The target is a bacterial DUF952 domain-containing protein.

Target sequence: MLLDIYKILTIEQWEKAQETGQVKVPLDEKDGFIHLSTATQLAATLSFFFEDCETLILLELKQQEFKETLIFEAPSPKDTRNSPFPHLYAPLNIAQVSKVWEIERGAFLLPKEILLKAEHS

Starting antibody Fv, with heavy (HC) and light (LC) chains each numbered sequentially: VH: EVQLVQSGAEVKKPGESLKISCKGSGYTFTKFPMGWVRQMPGKGLEWMGYIFVSNDVTRYSEKFKVQVTISADKSISTAYLQWSSLKASDTAMYYCARLEVGEFYSLVMDVWGQGTLVTVSS VL: DIVMTQTPLSLSVTPGQPASISCRSSQSFVNPFGVSFVHWYLQKPGQSPQLLIYEVSNRASGVPDRFSGSGSGTDFTLKISRVEAEDVGVYYCMQTFYGEYTFGQGTKVEIK

Computed backbone of the complex, before any changes:
């Protein structure tokens, strides 16, 4: 099953990733896997984990390169989102990024393309 | 043919260390996680945890995460389950199982080892 | 922890008759695909467990079509349309929805 998956970064994290070739985020390094989201999960993820950020970077990934290392797991039984999220058990290289958006906190408006995918999933 | 061959049965005393092995063959070892399952005598199956062999990341059940160490040696296609100090309550059958990613990105144990019986008694 | 509760815990079946095993989870498993991460394993006497059904209803390779799985939400069922002698053993459901994976208690199926 192919699925569009996304990574949310701060501007500083994206700038660093472009310098090193890999996306690295402290939470991902602590947990041992890359935290990702589907289109339908983005609004909740932005609300719960990025409230204090003015501007964010949204990455769309080429998921065909992740078949064997991408699994869906719920973060915790206590998490109110109550849905499994995609976790990547491999490095995330910037070559695997297909699209990049800059989104603003004030109205964390998801690109229309992503909203349409979320409605049809 | 995909096979998982586990090390032989063990008889140990409380306080001793133990490392049991699971050797994979017939597939690319680094492309599949390896899980471990305990079955106490006459009881059901218990999930212990797994290792993503590709990057050596381990995930443990809370019950077992301070009890055992899961590791792998990619060069010999072998995963390990290890105790630093065995207890009588560790007496059980221990299975390794290859994890495959399902159609909807869940983990499933598609190939199992034959099991290693560990007996811990004074 | 997610508790997976199987009923019945033991089942005696006349050969050729159907069997049905229920597995109930303590929480719902709705993923973005609408598919629950509930799997079924069979442990035949003296053998290692084997994968029977994955992701609710998909049969593993080599599993006869008399085995079927269904369910949604918190309720999942394994059915055997006609039980054969080779089907004896203990059936376990398992969830892999949360990182703390859990098995049901097992259902022992015997031929009477």
């Amino acid at each position: 099953m192919l699925l569009d998956i996304y990574k949310i970064l701060t501007i500083e994290q994206w700038e660093k990733a472009q310098e090193t070739g890999q996306v690295k985020v402290p939470l991902d390094e602590k947990d041992g896997f890359i935290h990702l989201s589907t289109a339908t999960q983005l609004a909740a993820t932005l609300s719960f984990f990025f409230e204090d950020c003015e501007t964010l970077i949204l990455l769309e990934l080429k998921q065909q390169e992740f078949k064997e290392t991408l699994i869906f797991e719920a973060p915790s039984p206590k998490d109110t989102r109550n849905s499994p999220f995609p976790h990547l058990y491999a490095p995330l290289n910037i070559a695997q990024v297909s699209k990049v958006w800059e989104i603003e906190r004030g109205a964390f408006l998801l690109p229309k393309e992503i909203l349409l995918k979320a409605e049809h999933s | 043919e995909v096979q998982l061959v586990q090390s032989g049965a063990e008889v140990k005393k409380p306080g001793e260390s133990l490392k049991i092995s699971c050797k994979g063959s017939g597939y690319t070892f680094t492309k599949f996680p390896m899980g471990w399952v305990r079955q106490m005598p006459g009881k059901g199956l218990e999930w212990m945890g797994y290792i993503f062999v590709s990057n050596d990341v381990t995930r443990y059940s809370e019950k077992f995460k301070v009890q055992v160490t899961i590791s792998a040696d990619k060069s010999i296609s072998t995963a390990y389950l290890q105790w630093s100090s065995l207890k009588a309550s560790d007496t059980a059958m221990y299975y390794c199982a290859r994890l495959e990613v399902g159609e909807f990105y869940s983990l499933v144990m598609d190939v199992w080892g034959q099991g290693t019986l560990v007996t811990v008694s004074s | 922890d997610i508790v997976m509760t199987q009923t019945p815990l033991s089942l005696s079946v006349t050969p050729g008759q159907p069997a049905s095993i229920s597995c109930r989870s303590s929480q719902s498993f709705v993923n973005p695909f609408g598919v629950s991460f509930v799997h079924w394993y069979l442990q035949k006497p003296g053998q290692s467990p084997q994968l029977l059904i994955y992701e609710v209803s998909n049969r593993a390779s080599g599993v006869p079509d008399r085995f079927s799985g269904s369910g949604s939400g918190t309720d999942f069922t394994l059915k055997i349309s006609r039980v054969e002698a080779e089907d004896v053993g203990v059936y376990y459901c398992m969830q892999t929805f949360y990182g703390e994976y859990t098995f049901g208690q097992g259902t022992k199926v015997e031929i009477k």

Every structure and effect described here is computed, not measured.

The first candidate changes HC Phe52 to Glu, HC Val57 to Met and LC Gln27 to Tyr, and it ranks far lower than the starting design. Originally, both HC residues rest against target Tyr89, while LC Gln27 only grazes target Pro77. Replacing a ring with a carboxylate may spoil the nonpolar contact, but the candidate cannot be placed reliably on the target, so no single edit can be blamed. The starting design remains the parent sequence.

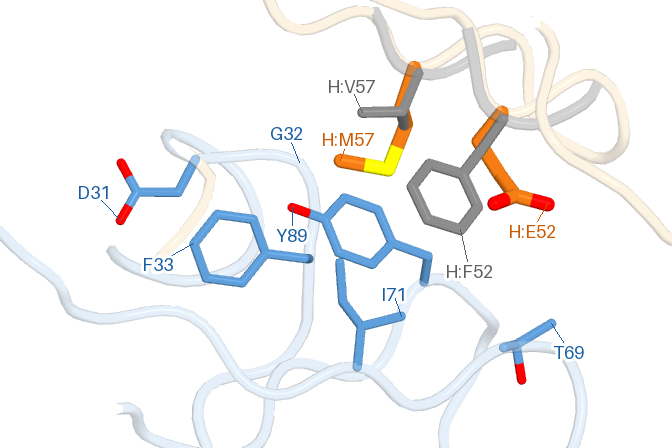
HC Phe52 to Glu and HC Val57 to Met are overlaid on the parent's pose near target Gly32 and Tyr89, with old side chains gray, new ones orange and target residues blue. In every panel, a dashed line is a polar contact in that particular model; some don't hold up in repeat predictions, and the text doesn't count them.

Next, HC Arg59 to His is paired with HC Tyr105 to Leu. The predicted effect is strongly negative. In the parent, the arginine forms a salt bridge with target Glu73, and the tyrosine lies across target Met1, Leu70, Ile71 and Phe72. Histidine is shorter and mostly uncharged, and leucine lacks the ring and hydroxyl, so either could matter. No dependable pose emerges, and both edits are dropped.

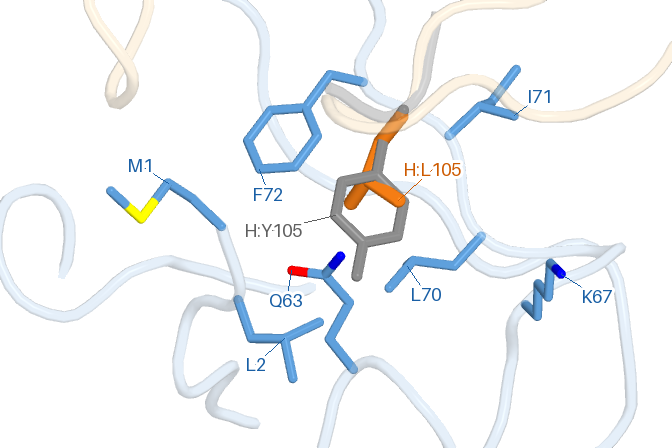
HC Tyr105 to Leu is shown with target Met1, Leu70, Ile71 and Phe72.

With LC Ser28 to Thr and LC Tyr98 to Phe, the ranking is essentially unchanged. Phenylalanine keeps the tyrosine's contacts with target Ala74, Ser76 and Pro77, suggesting that the hydroxyl is dispensable. LC position 28 loses only a marginal contact with target Asn82. The parent sequence stays.

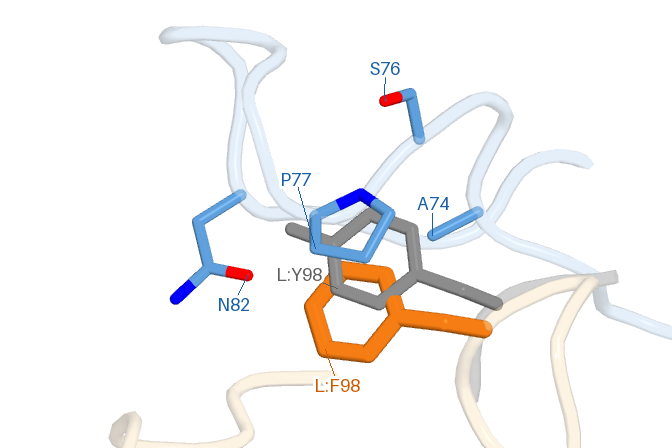
LC Tyr98 to Phe appears beside target Ala74, Ser76 and Pro77.

A candidate combining HC Phe52 to Trp, HC Glu103 to Tyr and HC Leu107 to Met ranks much lower and is discarded. In the parent, HC Phe52 meets target Tyr89, HC Leu107 meets target Ile71, and HC Glu103 brushes target Met1. Larger or longer side chains may crowd these sites, although the modelled complex is too uncertain to show it.

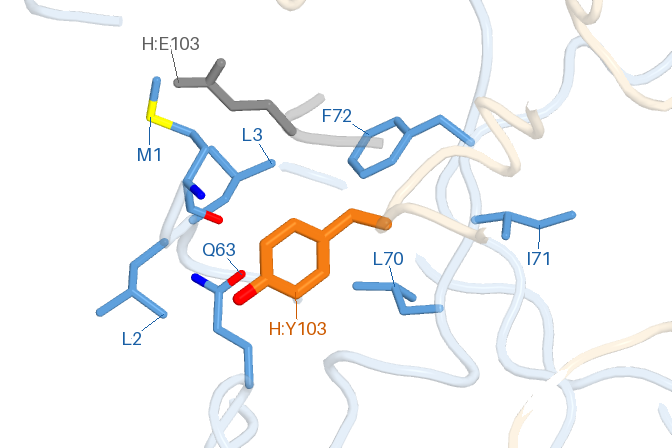
HC Glu103 to Tyr is overlaid on the parent's pose near target Met1, Leu2 and Leu3.

HC Arg59 to His returns, now with LC Asn31 to His and LC Thr96 to Ser, and the predicted effect is neutral. HC His59 keeps the hydrogen bond to target Tyr89 but loses the salt bridge to Glu73, while HC Lys31 gains one to target Glu68. LC His31 preserves the contact with target Pro84, and LC Ser96 gives up only a faint one with target Phe72. Tolerance of HC His59 here points to HC Tyr105 to Leu as the likelier cause of the earlier drop. Nothing is carried forward.

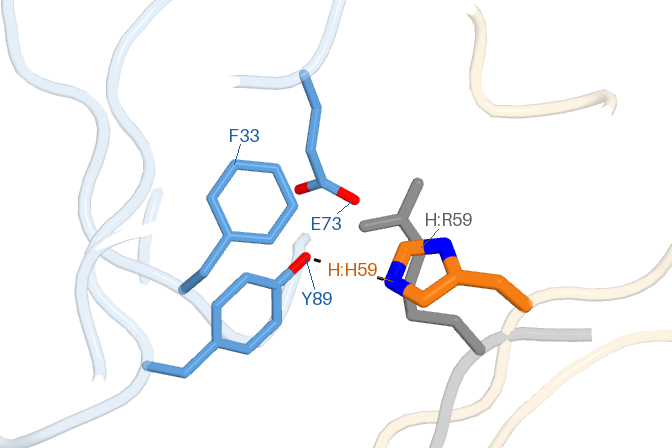
HC Arg59 to His is shown with target Phe33, Glu73 and Tyr89.

The single edit LC Gly99 to Ile, in CDR-L3, ranks higher. Glycine, having no side chain, scarcely reaches target Ala74. Isoleucine fits against target Phe33, Glu73 and Pro75, and its backbone hydrogen-bonds to that of Ala74. Filling this space apparently outweighs the loss of HC Arg59's salt bridge to target Glu73 and hydrogen bond to Tyr89. This candidate becomes the parent sequence.

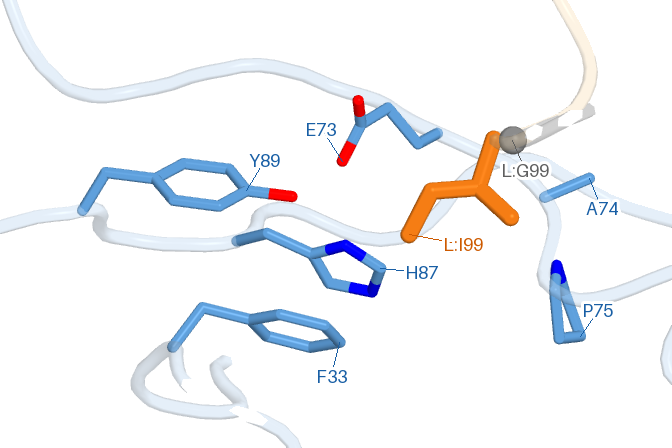
LC Gly99 to Ile appears among target Phe33, Glu73, Ala74 and Pro75.

Changing LC Tyr101 to Arg leaves the ranking about level. A hydrogen bond to target Glu73 becomes a salt bridge, but the charge pair brings no clear benefit, perhaps because stripping water from the charges offsets their attraction. The parent sequence keeps its tyrosine.

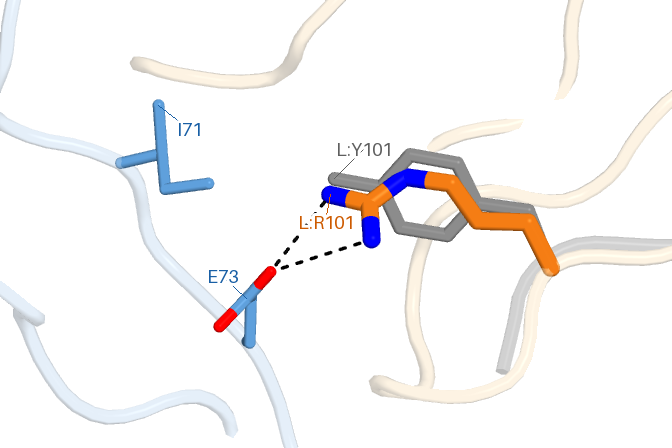
LC Tyr101 to Arg is shown with target Ile71 and Glu73.

For HC Phe52 to Ser, HC Arg59 to Leu and LC Phe37 to Leu, the predicted effect is sharply negative. The parent sets HC Phe52 against target Thr69 and Tyr89, and LC Phe37 against target Phe72 and Pro84, while HC Arg59 hydrogen-bonds to the backbone of target Asp31. Removing both rings and the donor plausibly takes away too much support. The candidate has no trustworthy pose and is set aside.

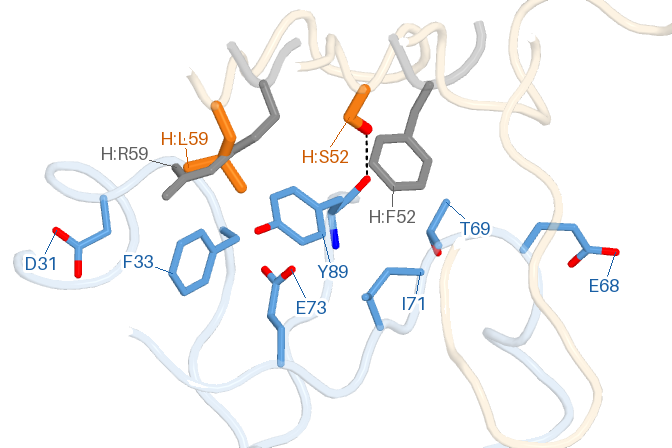
HC Phe52 to Ser and HC Arg59 to Leu appear near target Asp31, Thr69 and Tyr89.

The combination of HC Leu107 to Trp, LC Phe37 to Ile and LC Thr96 to Lys ranks far lower. The original residues face target Ile71 and Phe72, a nonpolar stretch that may not accommodate a bulky indole, a lost ring and a new charge together. With the candidate's placement unresolved, this remains an inference, and the parent sequence stands.

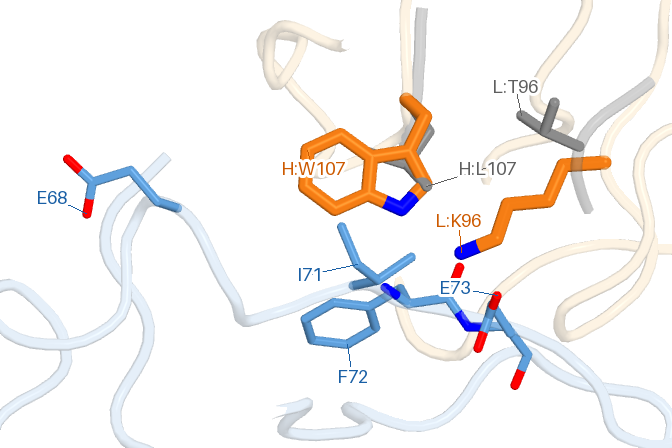
HC Leu107 to Trp and LC Thr96 to Lys are overlaid on the parent's pose by target Ile71 and Phe72.

Together, HC Gly102 to Ser, LC Phe97 to Met and LC Tyr98 to Ser have a positive predicted effect. LC Met97 retains the backbone hydrogen bond with target Ala74, but most of the packing that the two rings supplied, including that on target Pro77 and Pro84, disappears. HC Ser102 makes no consistent contact. Elsewhere, HC Phe52 and HC Ser54 reach target Glu68, while HC Tyr50 loses its hydrogen bond to target Glu73. These exchanges do not clearly explain the gain. All three edits enter the parent sequence.

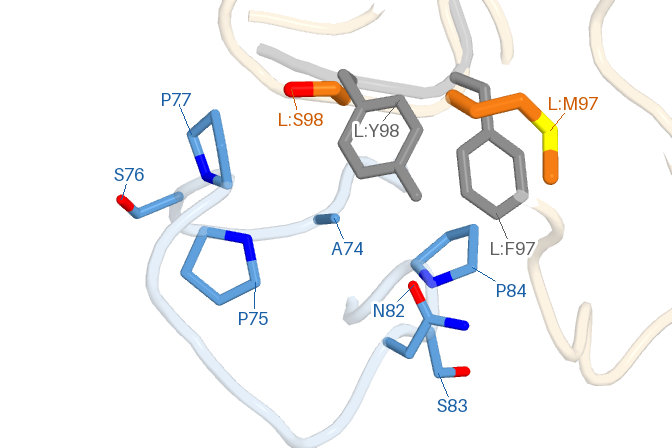
LC Phe97 to Met and LC Tyr98 to Ser are shown with target Ala74, Pro77 and Pro84.

A candidate with LC Met97 to Leu and LC Ile99 to Gly ranks much lower. Leucine keeps the backbone bond to target Ala74 and adds contact with Pro84. Glycine gives up its position's own bond to Ala74, along with the packing against target Phe33 and Pro75. HC Arg59 regains its salt bridge to target Glu73, evidently without compensating. Given the earlier single edit, losing isoleucine is the probable cause, and neither edit is kept.

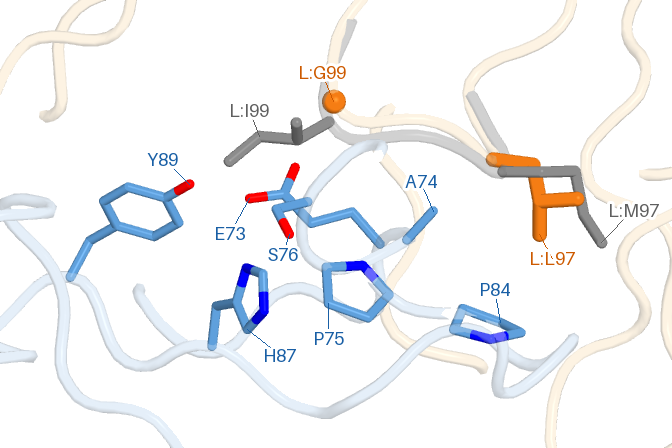
LC Met97 to Leu and LC Ile99 to Gly appear beside target Glu73, Ala74, Pro75 and Pro84.

In CDR-H3, HC Val101 to Ile with HC Phe104 to Arg ranks higher. Isoleucine contacts target Glu68 and Ile71 as valine does, and its extra carbon may fill the site more fully. Arginine abandons the ring's contact with target Met1 and only skims Phe72, so it may suit a position open to water. HC Lys31 also gains contact with target Glu68, and LC Phe29 with target Ser83. The two contributions cannot be separated, and both edits join the parent sequence.

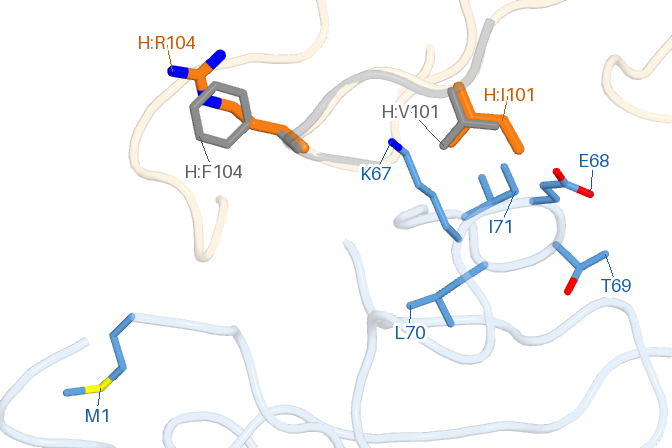
HC Val101 to Ile and HC Phe104 to Arg are shown with target Met1, Glu68 and Ile71.

The same loop next receives HC Ile101 to Tyr, HC Arg104 to Val and HC Leu107 to Ile, with a strongly negative predicted effect. HC positions 101 and 107 both contact target Ile71 in the parent, so a large ring at one and altered branching at the other could upset a close fit. There is no reliable pose to confirm this, and the edits are dropped.

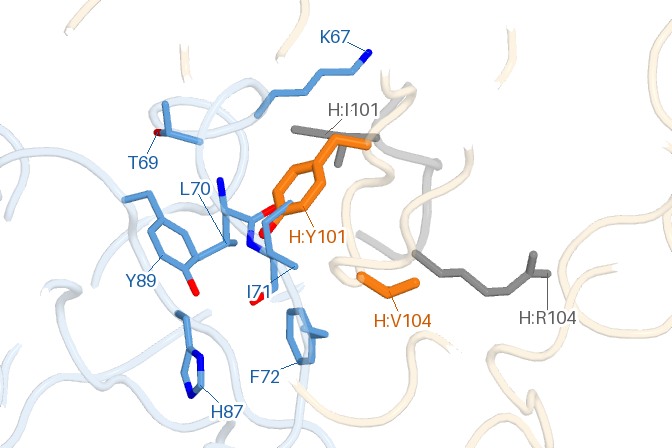
HC Ile101 to Tyr and HC Arg104 to Val are overlaid on the parent's pose near target Leu70, Ile71 and Phe72.

With HC Arg59 to Tyr, HC Tyr105 to Phe and LC Pro32 to Asp, the candidate ranks far lower. The new HC rings preserve much of the packing, but position 59 loses its hydrogen bond to the target Asp31 backbone, and position 105 loses its bond to target Gln63. LC Asp32 trades proline's contact with target Phe72 for hydrogen bonds to Thr38 and Thr40. The binder also shifts, so the new bonds may come at the expense of overall fit. The parent sequence is retained.

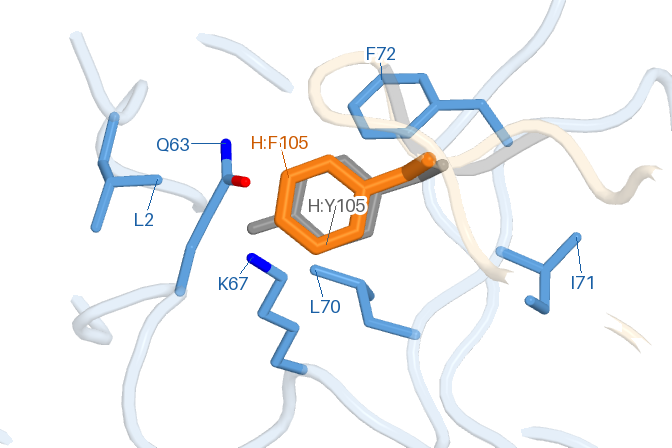
HC Tyr105 to Phe appears with target Gln63, Lys67, Leu70 and Phe72.

The predicted effect of HC Tyr105 to Leu, LC Phe29 to Gln and LC Tyr101 to His is heavily negative. Leucine maintains the packing and the backbone bond with target Phe72, but its side chain cannot hydrogen-bond to Gln63. LC Gln29 loses the ring's contacts with target Ala74 and Asn82 through Pro84, and the shorter LC His101 hardly reaches target Glu73. Any of these losses could contribute, and none of the edits is adopted.

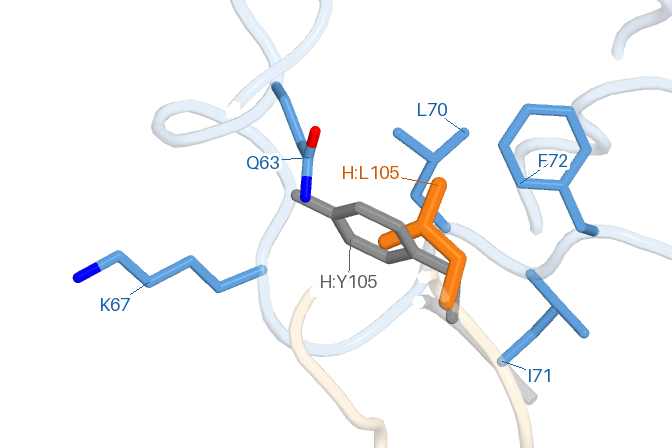
HC Tyr105 to Leu is shown with target Gln63, Leu70, Ile71 and Phe72.

On its own, LC Ile99 to Thr ranks much lower. Threonine is branched like isoleucine, but smaller and polar. It still touches target Phe33 and Glu73, yet loses Pro75 and the backbone hydrogen bond with Ala74. The full nonpolar side chain thus seems to help seat the loop against the target's backbone, and the parent sequence keeps it.

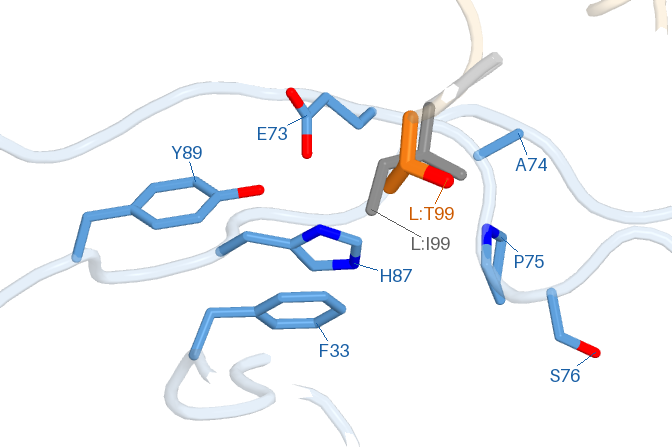
LC Ile99 to Thr appears among target Phe33, Glu73, Ala74 and Pro75.

The best design carries HC Val101 to Ile, HC Gly102 to Ser, HC Phe104 to Arg, LC Phe97 to Met, LC Tyr98 to Ser and LC Gly99 to Ile. It ranks far higher than the start, and its interface is predicted with confidence.

Final sequence: VH: EVQLVQSGAEVKKPGESLKISCKGSGYTFTKFPMGWVRQMPGKGLEWMGYIFVSNDVTRYSEKFKVQVTISADKSISTAYLQWSSLKASDTAMYYCARLEISERYSLVMDVWGQGTLVTVSS VL: DIVMTQTPLSLSVTPGQPASISCRSSQSFVNPFGVSFVHWYLQKPGQSPQLLIYEVSNRASGVPDRFSGSGSGTDFTLKISRVEAEDVGVYYCMQTMSIEYTFGQGTKVEIK

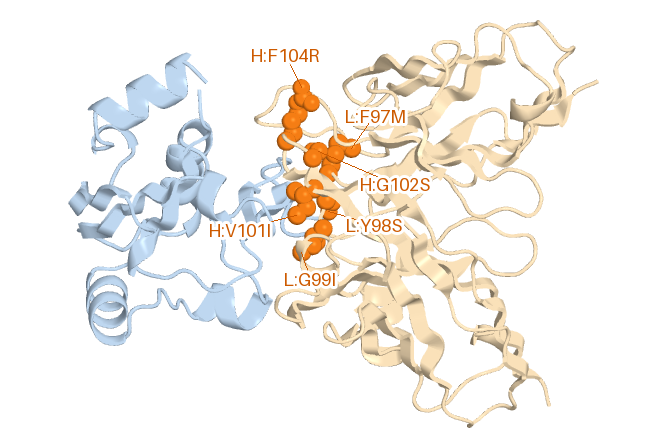
The final complex shows the target in pale blue and the binder in pale orange, with side chains that differ from the start as orange spheres.

The predictions favor a binder that follows the target strand from Leu70 to Ala74, combining backbone hydrogen bonds from HC position 105 and LC positions 97 and 99 with close nonpolar packing. The clearest preference is for isoleucine over glycine or threonine at LC position 99. Grouped edits, which give less certain evidence, support tyrosine at HC position 105, medium aliphatic residues at HC positions 101 and 107 against target Ile71, phenylalanine at HC position 52 beside target Tyr89, and phenylalanines at LC positions 29 and 37 around target Pro84.

Rings appear unnecessary at LC positions 97 and 98 and HC position 104, and a salt bridge to target Glu73 offers no evident advantage. The predictions disfavor combinations that crowd target Ile71 with large rings or replace the supporting phenylalanines with small or polar side chains.